Engineer: The binder covers a patch of target helix, with a loop and some strand alongside. The target is a primase-like DNA-binding domain-containing protein from Bacillota, possibly just one domain of it.

Target sequence: MKDLFFNISSPIYSFFKDMKPLNERTLTRDIYSIYITWCKDNYVTPQSVANFSKQFSAVSSGVYKYFDTTKNVESDDGKIQKVHLRGYEPI

Starting design, an 87-residue minibinder: MDYEDFSPENQERFRDAAREVDDLAKSGASKEELVEVIKRRQAEVKRQEPADPEDLFAGLMDAFMQIGGTMPLPDLAQLVLIAIDQQ

Here is the predicted structure of the unmutated complex.
């Protein structure tokens, strides 16, 4: 592993260390909501949802695994469409 | 799908939605009014291209940050989550 890509001091790593451990499947949007509250409380400018997702996956590797599942929902016109649910769960 | 993955037209719709929400919040609109605006604006995006609830959340949050909106982000996230859950 190259030390040049070391992110230990990053705010998202600090968030990961401070957050209450997840004990069940949790959607990325819910984790992000916790993250931006933590940012406010810690005077940190939050990353975008996209950048958060990439960095959180990296810092949480080995503790949480990413999931991407689908479910069918009925749209307003009566057609069935698949929606993705994305998030993290304990290994 | 990230905000950047939406069409240029829908990225603009998210920015317009973010501006409307921020402007109404500055004018003292209630939480209920803001939620209804978010729902209407997200429906406009969905009519143009398929979008999951996660995509709609990311799109509006990221657009709001891009325009430099003034509402505290935890407040916006709460409103967007409520709007998604009501759909």
């Amino acid at each position: 592993m190259k030390d040049l890509f070391f992110n230990i001091s990053s705010p998202i790593y600090s968030f990961f260390k401070d957050m209450k451990p997840l004990n069940e499947r949790t959607l990325t949007r819910d984790i992000y909501s916790i993250y931006i509250t933590w940012c406010k409380d810690n005077y940190v400018t939050p990353q975008s949802v996209a950048n958060f997702s990439k960095q959180f996956s990296a810092v949480s590797s080995g503790v949480y695994k990413y999931f991407d599942t689908t479910k069918n929902v009925e749209s307003d016109d009566g057609k069935i469409q698949k929606v993705h649910l994305r998030g993290y769960e304990p290994i | 799908m990230d905000y950047e993955d939406f069409s240029p037209e829908n990225q603009e719709r998210f920015r317009d939605a973010a501006r409307e929400v921020d402007d109404l919040a500055k004018s003292g609109a209630s939480k209920e009014e803001l939620v209804e605006v978010i729902k209407r604006r997200q429906a406009e995006v969905k009519r143009q291209e398929p979008a999951d609830p996660e995509d709609l959340f990311a799109g509006l949050m990221d657009a709001f940050m891009q325009i430099g909106g003034t509402m505290p982000l935890p407040d916006l996230a709460q409103l967007v989550l409520i709007a998604i859950d009501q759909q």

How does it sit there?

Analyst: The binder's third helix lies against target R29, Y32, S48 and V49, and its fourth reaches target R29, I36, K40 and P46. Acidic binder residues pair with target R29 and R86. All structures and effects on binding here are computed predictions, and none is measured. We compare each trial with the baseline, the best design so far.

Engineer: The first trial substitutes M61R and L73I in the binder. Is predicted binding better or worse?

Analyst: Far worse, with no reliable pose. Binder M61, in the third helix, grazes target Y32, I36 and V49, while L73, in the fourth, rests on target P46. Arginine may bring unwelcome charge to a greasy patch, though isoleucine's different branching could also matter.

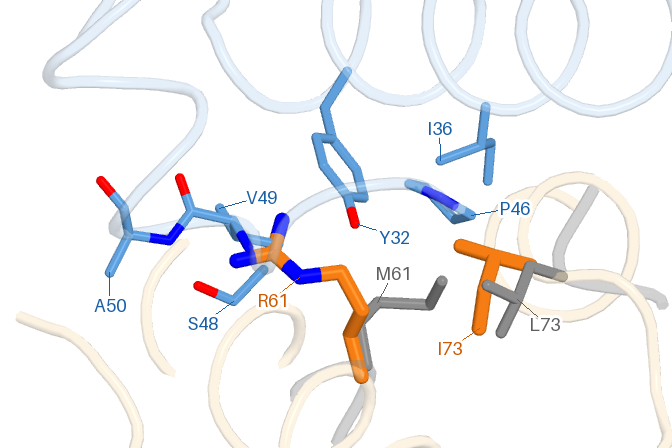
M61R and L73I, laid onto the earlier pose near target Y32, I36, P46 and V49, with old side chains gray, new ones orange and target residues blue. Only one of the repeated predictions is pictured each time, with dashes for its possible hydrogen bonds; only those that persist from model to model count as bonds in the text.

Engineer: Summarise what E54Q with L81Y is expected to do.

Analyst: Binding is predicted to fall sharply, and the placement becomes uncertain. Binder E54 forms a salt bridge with target R29, and L81 leans on that arginine from the fourth helix. Glutamine removes the charge and tyrosine adds bulk, so either could disturb the fit.

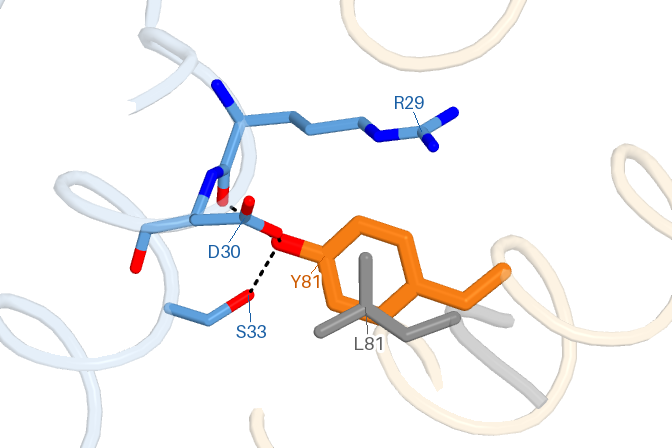
L81Y beside target R29, D30 and S33.

Engineer: Does D2N with A77V outperform the baseline?

Analyst: Yes, it is predicted to bind better, and becomes the baseline. Binder position 2, in a loop, touches target A50 either way. In the fourth helix, A77 only brushes target S33 and I36, whereas V77 settles against both. Binder M61 also gains contact with target V49, L73 with target I36, and D62 hydrogen-bonds to the target A50 backbone. Valine plausibly fills a gap, but its effect is not separated from that of D2N.

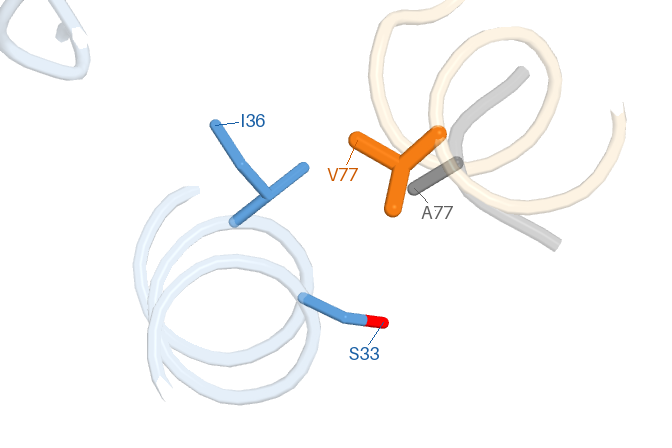
A77V beside target S33 and I36.

Engineer: Tell me whether E54L with F57N helps or hurts.

Analyst: It hurts predicted binding badly, leaving no dependable arrangement. Binder F57, in the third helix, lies against target R29, Y32 and V49, and small, polar asparagine is unlikely to cover that surface. Leucine at 54 also gives up the charge pairing with target R29.

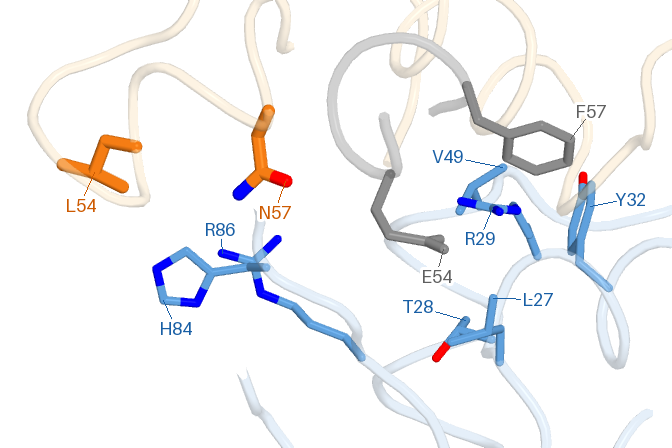
E54L and F57N, laid onto the earlier pose near target R29, Y32 and V49.

Engineer: What is the consequence of D62N with M65S?

Analyst: Much weaker predicted binding, without a trustworthy pose. Binder D62, in the third helix, touches target S48 and V49 and hydrogen-bonds to the backbone of target V49 and A50. Asparagine may accept those bonds less well, and serine is probably too short to replace M65 against target S48.

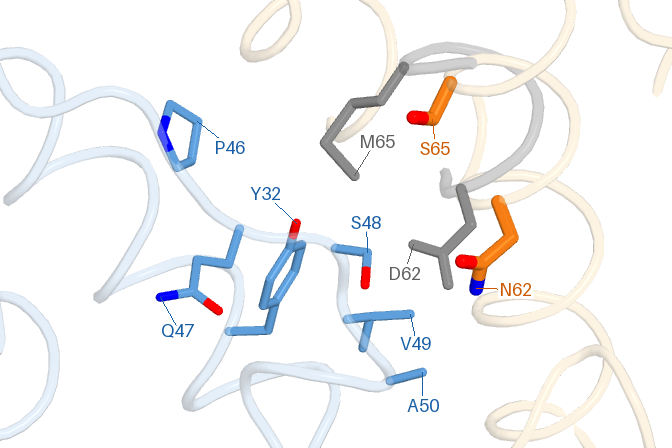
D62N and M65S near target S48, V49 and A50.

Engineer: Does D55Y with F57K beat the baseline?

Analyst: No, it is predicted to fall far behind, and its position is unresolved. Binder D55, in the third helix, has a salt bridge to target R86 that tyrosine cannot make. Lysine replaces the F57 ring with a positive charge near target R29, which may repel it.

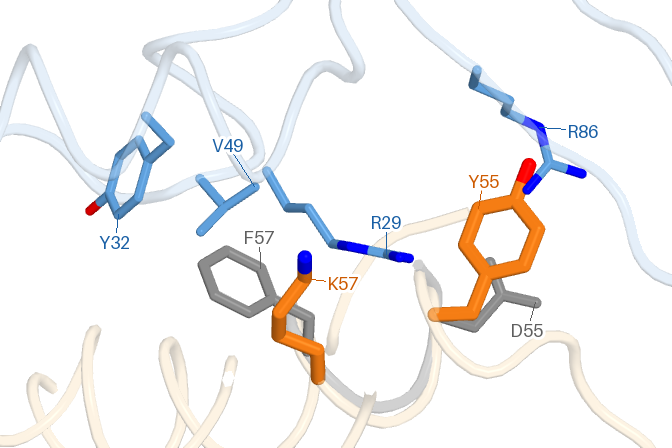
F57K and D55Y, laid onto the earlier pose near target R29, Y32, V49 and R86.

Engineer: Is D62N with I84L better or worse?

Analyst: Far worse, the prediction says. Binder N62 loses the aspartate's backbone hydrogen bonds and only skims target S48. Binder M61 lets go of target V49, and M65 of target S48. Position 84, in the binder's fourth helix, hardly meets target R29 with either side chain. That points toward D62N, present in both failed pairings at this position, although it never appears alone.

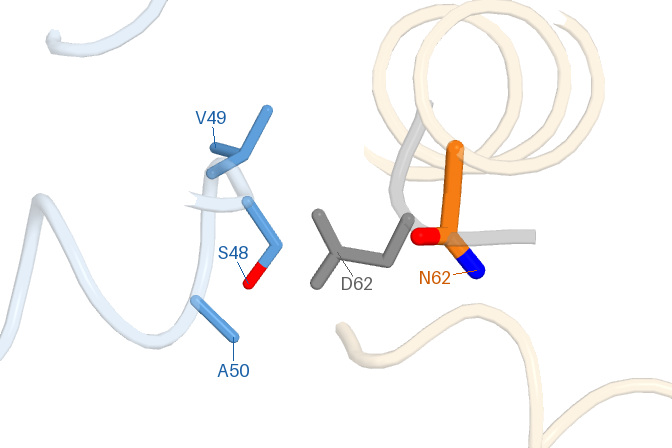
D62N beside target S48, V49 and A50.

Engineer: Sum up the effect of E20A with E54D.

Analyst: Predicted binding drops steeply, and no convincing pose emerges. Binder E20, in the first helix, has no steady contact with the target. Aspartate at 54 is shorter than glutamate but keeps the charge that pairs with target R29. The contacts do not explain this loss.

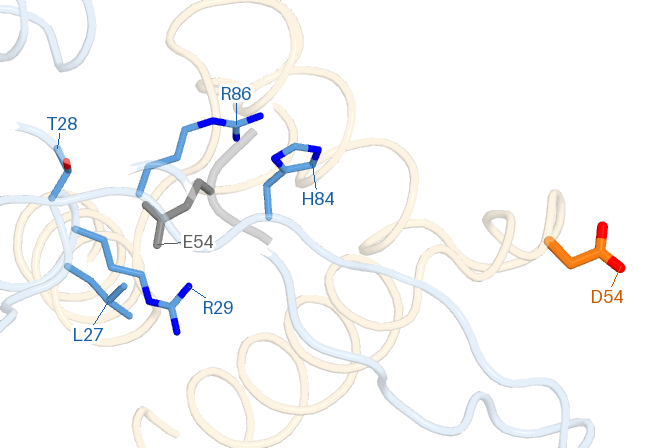
E54D, laid onto the earlier pose near target R29, H84 and R86.

Engineer: Does E54D with V77A do better than the baseline?

Analyst: No, predicted binding is much poorer, and the binder cannot be placed reliably. Returning to alanine removes the valine methyl groups that meet target S33 and I36. That could loosen the fourth helix, but the shorter acid beside target R29 arrives with it, so the cause stays open.

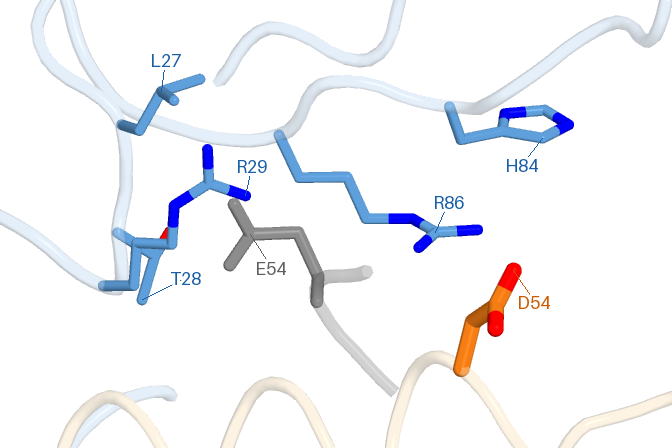
E54D, laid onto the earlier pose near target L27, T28, R29 and R86.

Engineer: Which way does M61I with Q78N move binding?

Analyst: Far downward in the prediction, with the pose in doubt. Binder M61 rests on target V49, and Q78, in the fourth helix, hydrogen-bonds to target S33. Both replacements keep the general chemistry but have less reach, which may matter at either site.

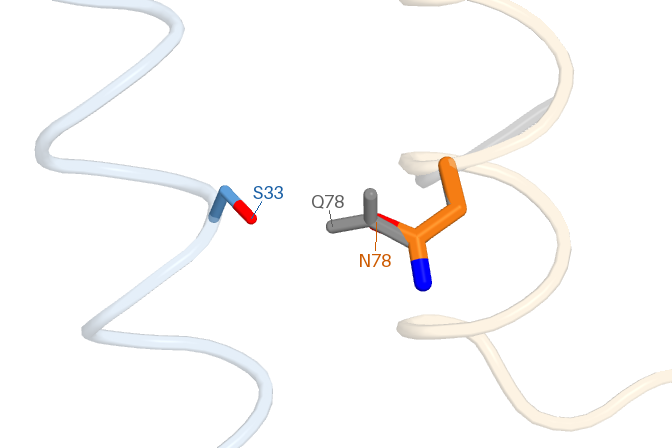
Q78N, laid onto the earlier pose beside target S33.

Engineer: What follows from E54T with F57H?

Analyst: A large predicted loss of binding, and no settled placement. Threonine cannot form the salt bridge to target R29. Histidine keeps a ring at binder position 57, but a smaller, more polar one, perhaps ill suited to target Y32 and V49. Since every substitution at 57 comes with another, none shows its individual cost.

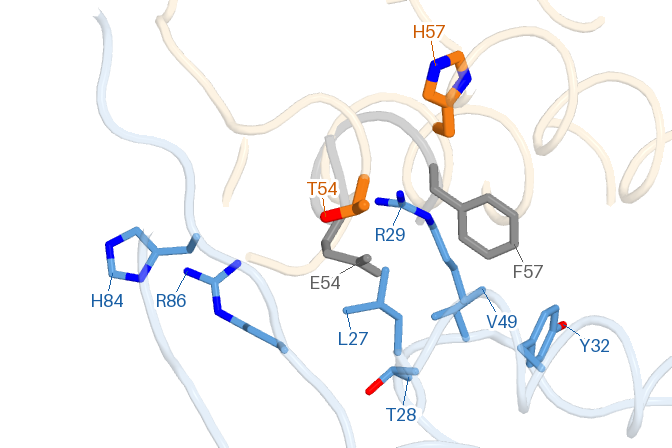
E54T and F57H, laid onto the earlier pose near target R29, Y32 and V49.

Engineer: Does D52S with M61S improve on the baseline?

Analyst: No, it is expected to bind far less well, and its pose is unreliable. Binder D52, in the loop before the third helix, touches target H84 and pairs with target R86. Serine lacks that charge, and at 61 it offers little nonpolar surface to target V49.

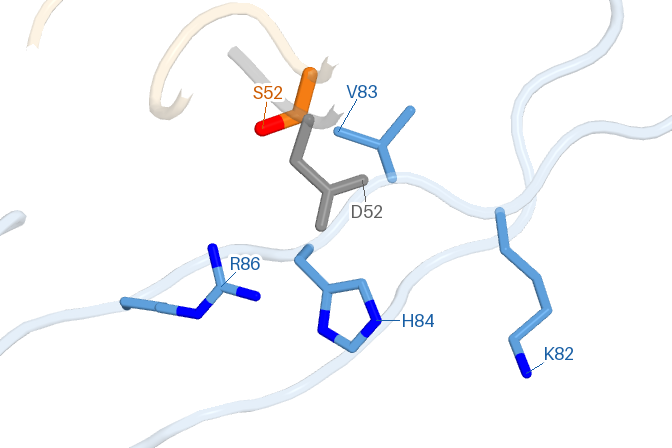
D52S near target V83, H84 and R86.

Engineer: Tell me how D52I with P53N compares.

Analyst: Predicted binding is far worse, with no clear docking position. Isoleucine drops the salt bridge to target R86. Binder P53 begins the third helix and sits against target V83, so asparagine may sacrifice both a nonpolar contact and some backbone rigidity.

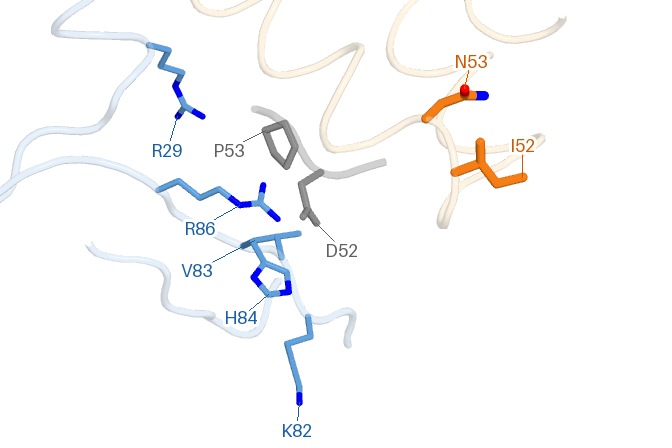
D52I and P53N, laid onto the earlier pose near target V83, H84 and R86.

Engineer: Summarise the result of A58G with Q78R.

Analyst: Predicted binding is greatly reduced, and the binder shifts. Binder A58, in the third helix, touches target V49, and Q78 bonds to target S33, but neither replacement keeps a steady contact. Binder M61 and M65 also leave target V49 and S48, and D62 loses its bond to target A50. Glycine may weaken the helix as well as removing a methyl, while arginine may fit poorly beside the target serine.

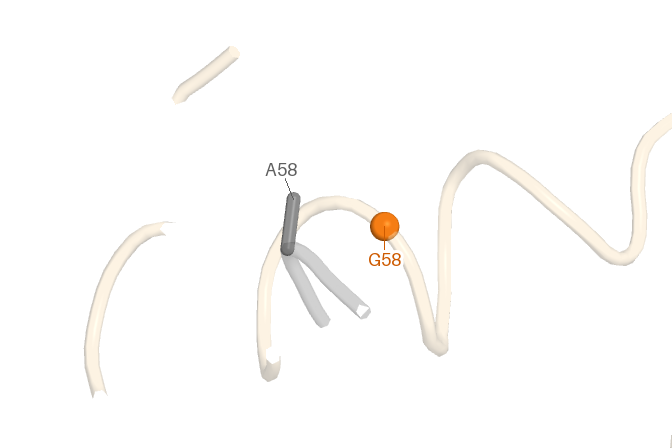
A58G, with the old binder laid onto the new pose and no target residue near enough to draw.

Engineer: Does M61K with L81E come out ahead?

Analyst: No, it trails far behind in predicted binding and has no credible pose. Both substitutions put charge where nonpolar binder residues meet the target, M61 at V49 and L81 at R29. Glutamate could in principle pair with that arginine, but the arginine's hydrocarbon stem may suit leucine better.

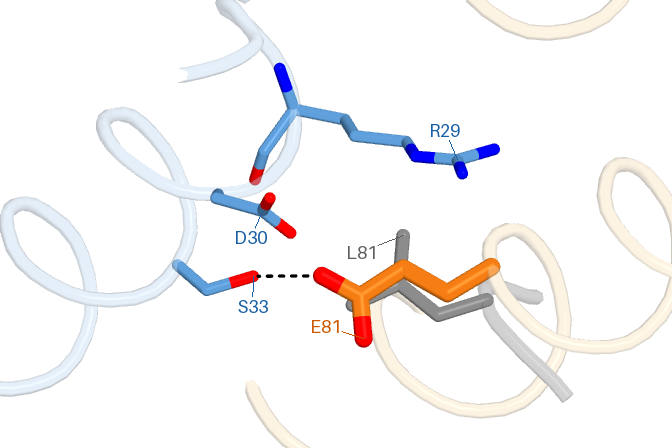
L81E beside target R29, D30 and S33.

Engineer: Is K31S with E54D better or worse?

Analyst: Better in predicted binding, so it becomes the baseline. Binder position 31, in the second helix, has no steady target contact before or after. E54 lies against target R29 and pairs with it, whereas D54 forms salt bridges to both target R29 and R86. Meanwhile, binder D55 loses its bridge to target R86, D52 its contact with target H84, and M61 its contact with target V49. The shared pairing may help, but E54D fares badly alongside E20A or V77A, so the gain belongs to this combination.

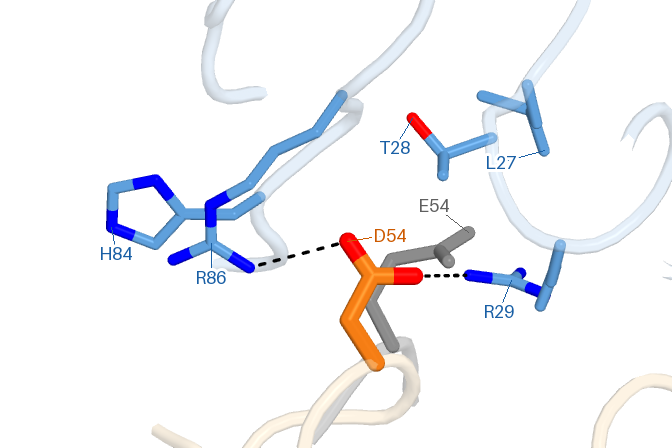
E54D near target R29, H84 and R86.

Engineer: Which design is best overall?

Analyst: The one carrying D2N, K31S, E54D and A77V. It is predicted to bind far better than the start, and its modelled interface is confident.

Final design: MNYEDFSPENQERFRDAAREVDDLAKSGASSEELVEVIKRRQAEVKRQEPADPDDLFAGLMDAFMQIGGTMPLPDLVQLVLIAIDQQ

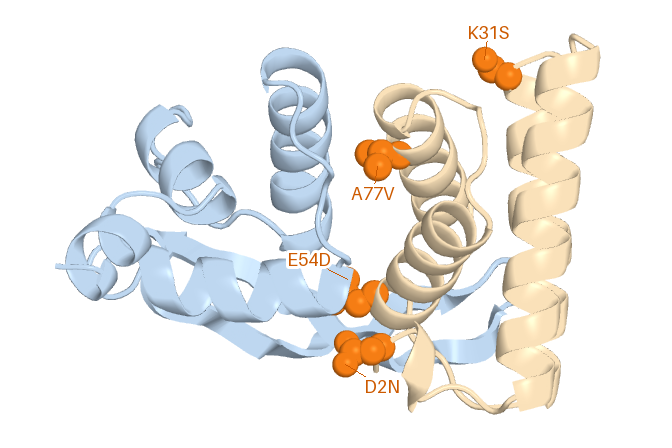
The whole final complex, with the target pale blue, the binder pale orange and side chains that differ from the start as orange spheres.

Engineer: What does this target want from a binder?

Analyst: The predictions favor a nonpolar center with acidic edges. On the binder, that means phenylalanine at 57 against target R29, Y32 and V49, alanine at 58 against target V49, and proline at 53 against target V83. Along the fourth helix, they favor L73, P74 and V77 around target I36, with L81 and I84 against target R29.

For polar contacts, they favor acids at binder positions 52 and 54 facing the target arginines, aspartate at 62 for the target backbone around V49, and glutamine at 78 for target S33.

They disfavor variants that neutralize those acids, put charged or polar side chains at binder 57 or 81, or replace M61, even though its contact comes and goes. Because all substitutions come in pairs, these preferences remain inferences, and even a conservative change needs judging alongside its partner.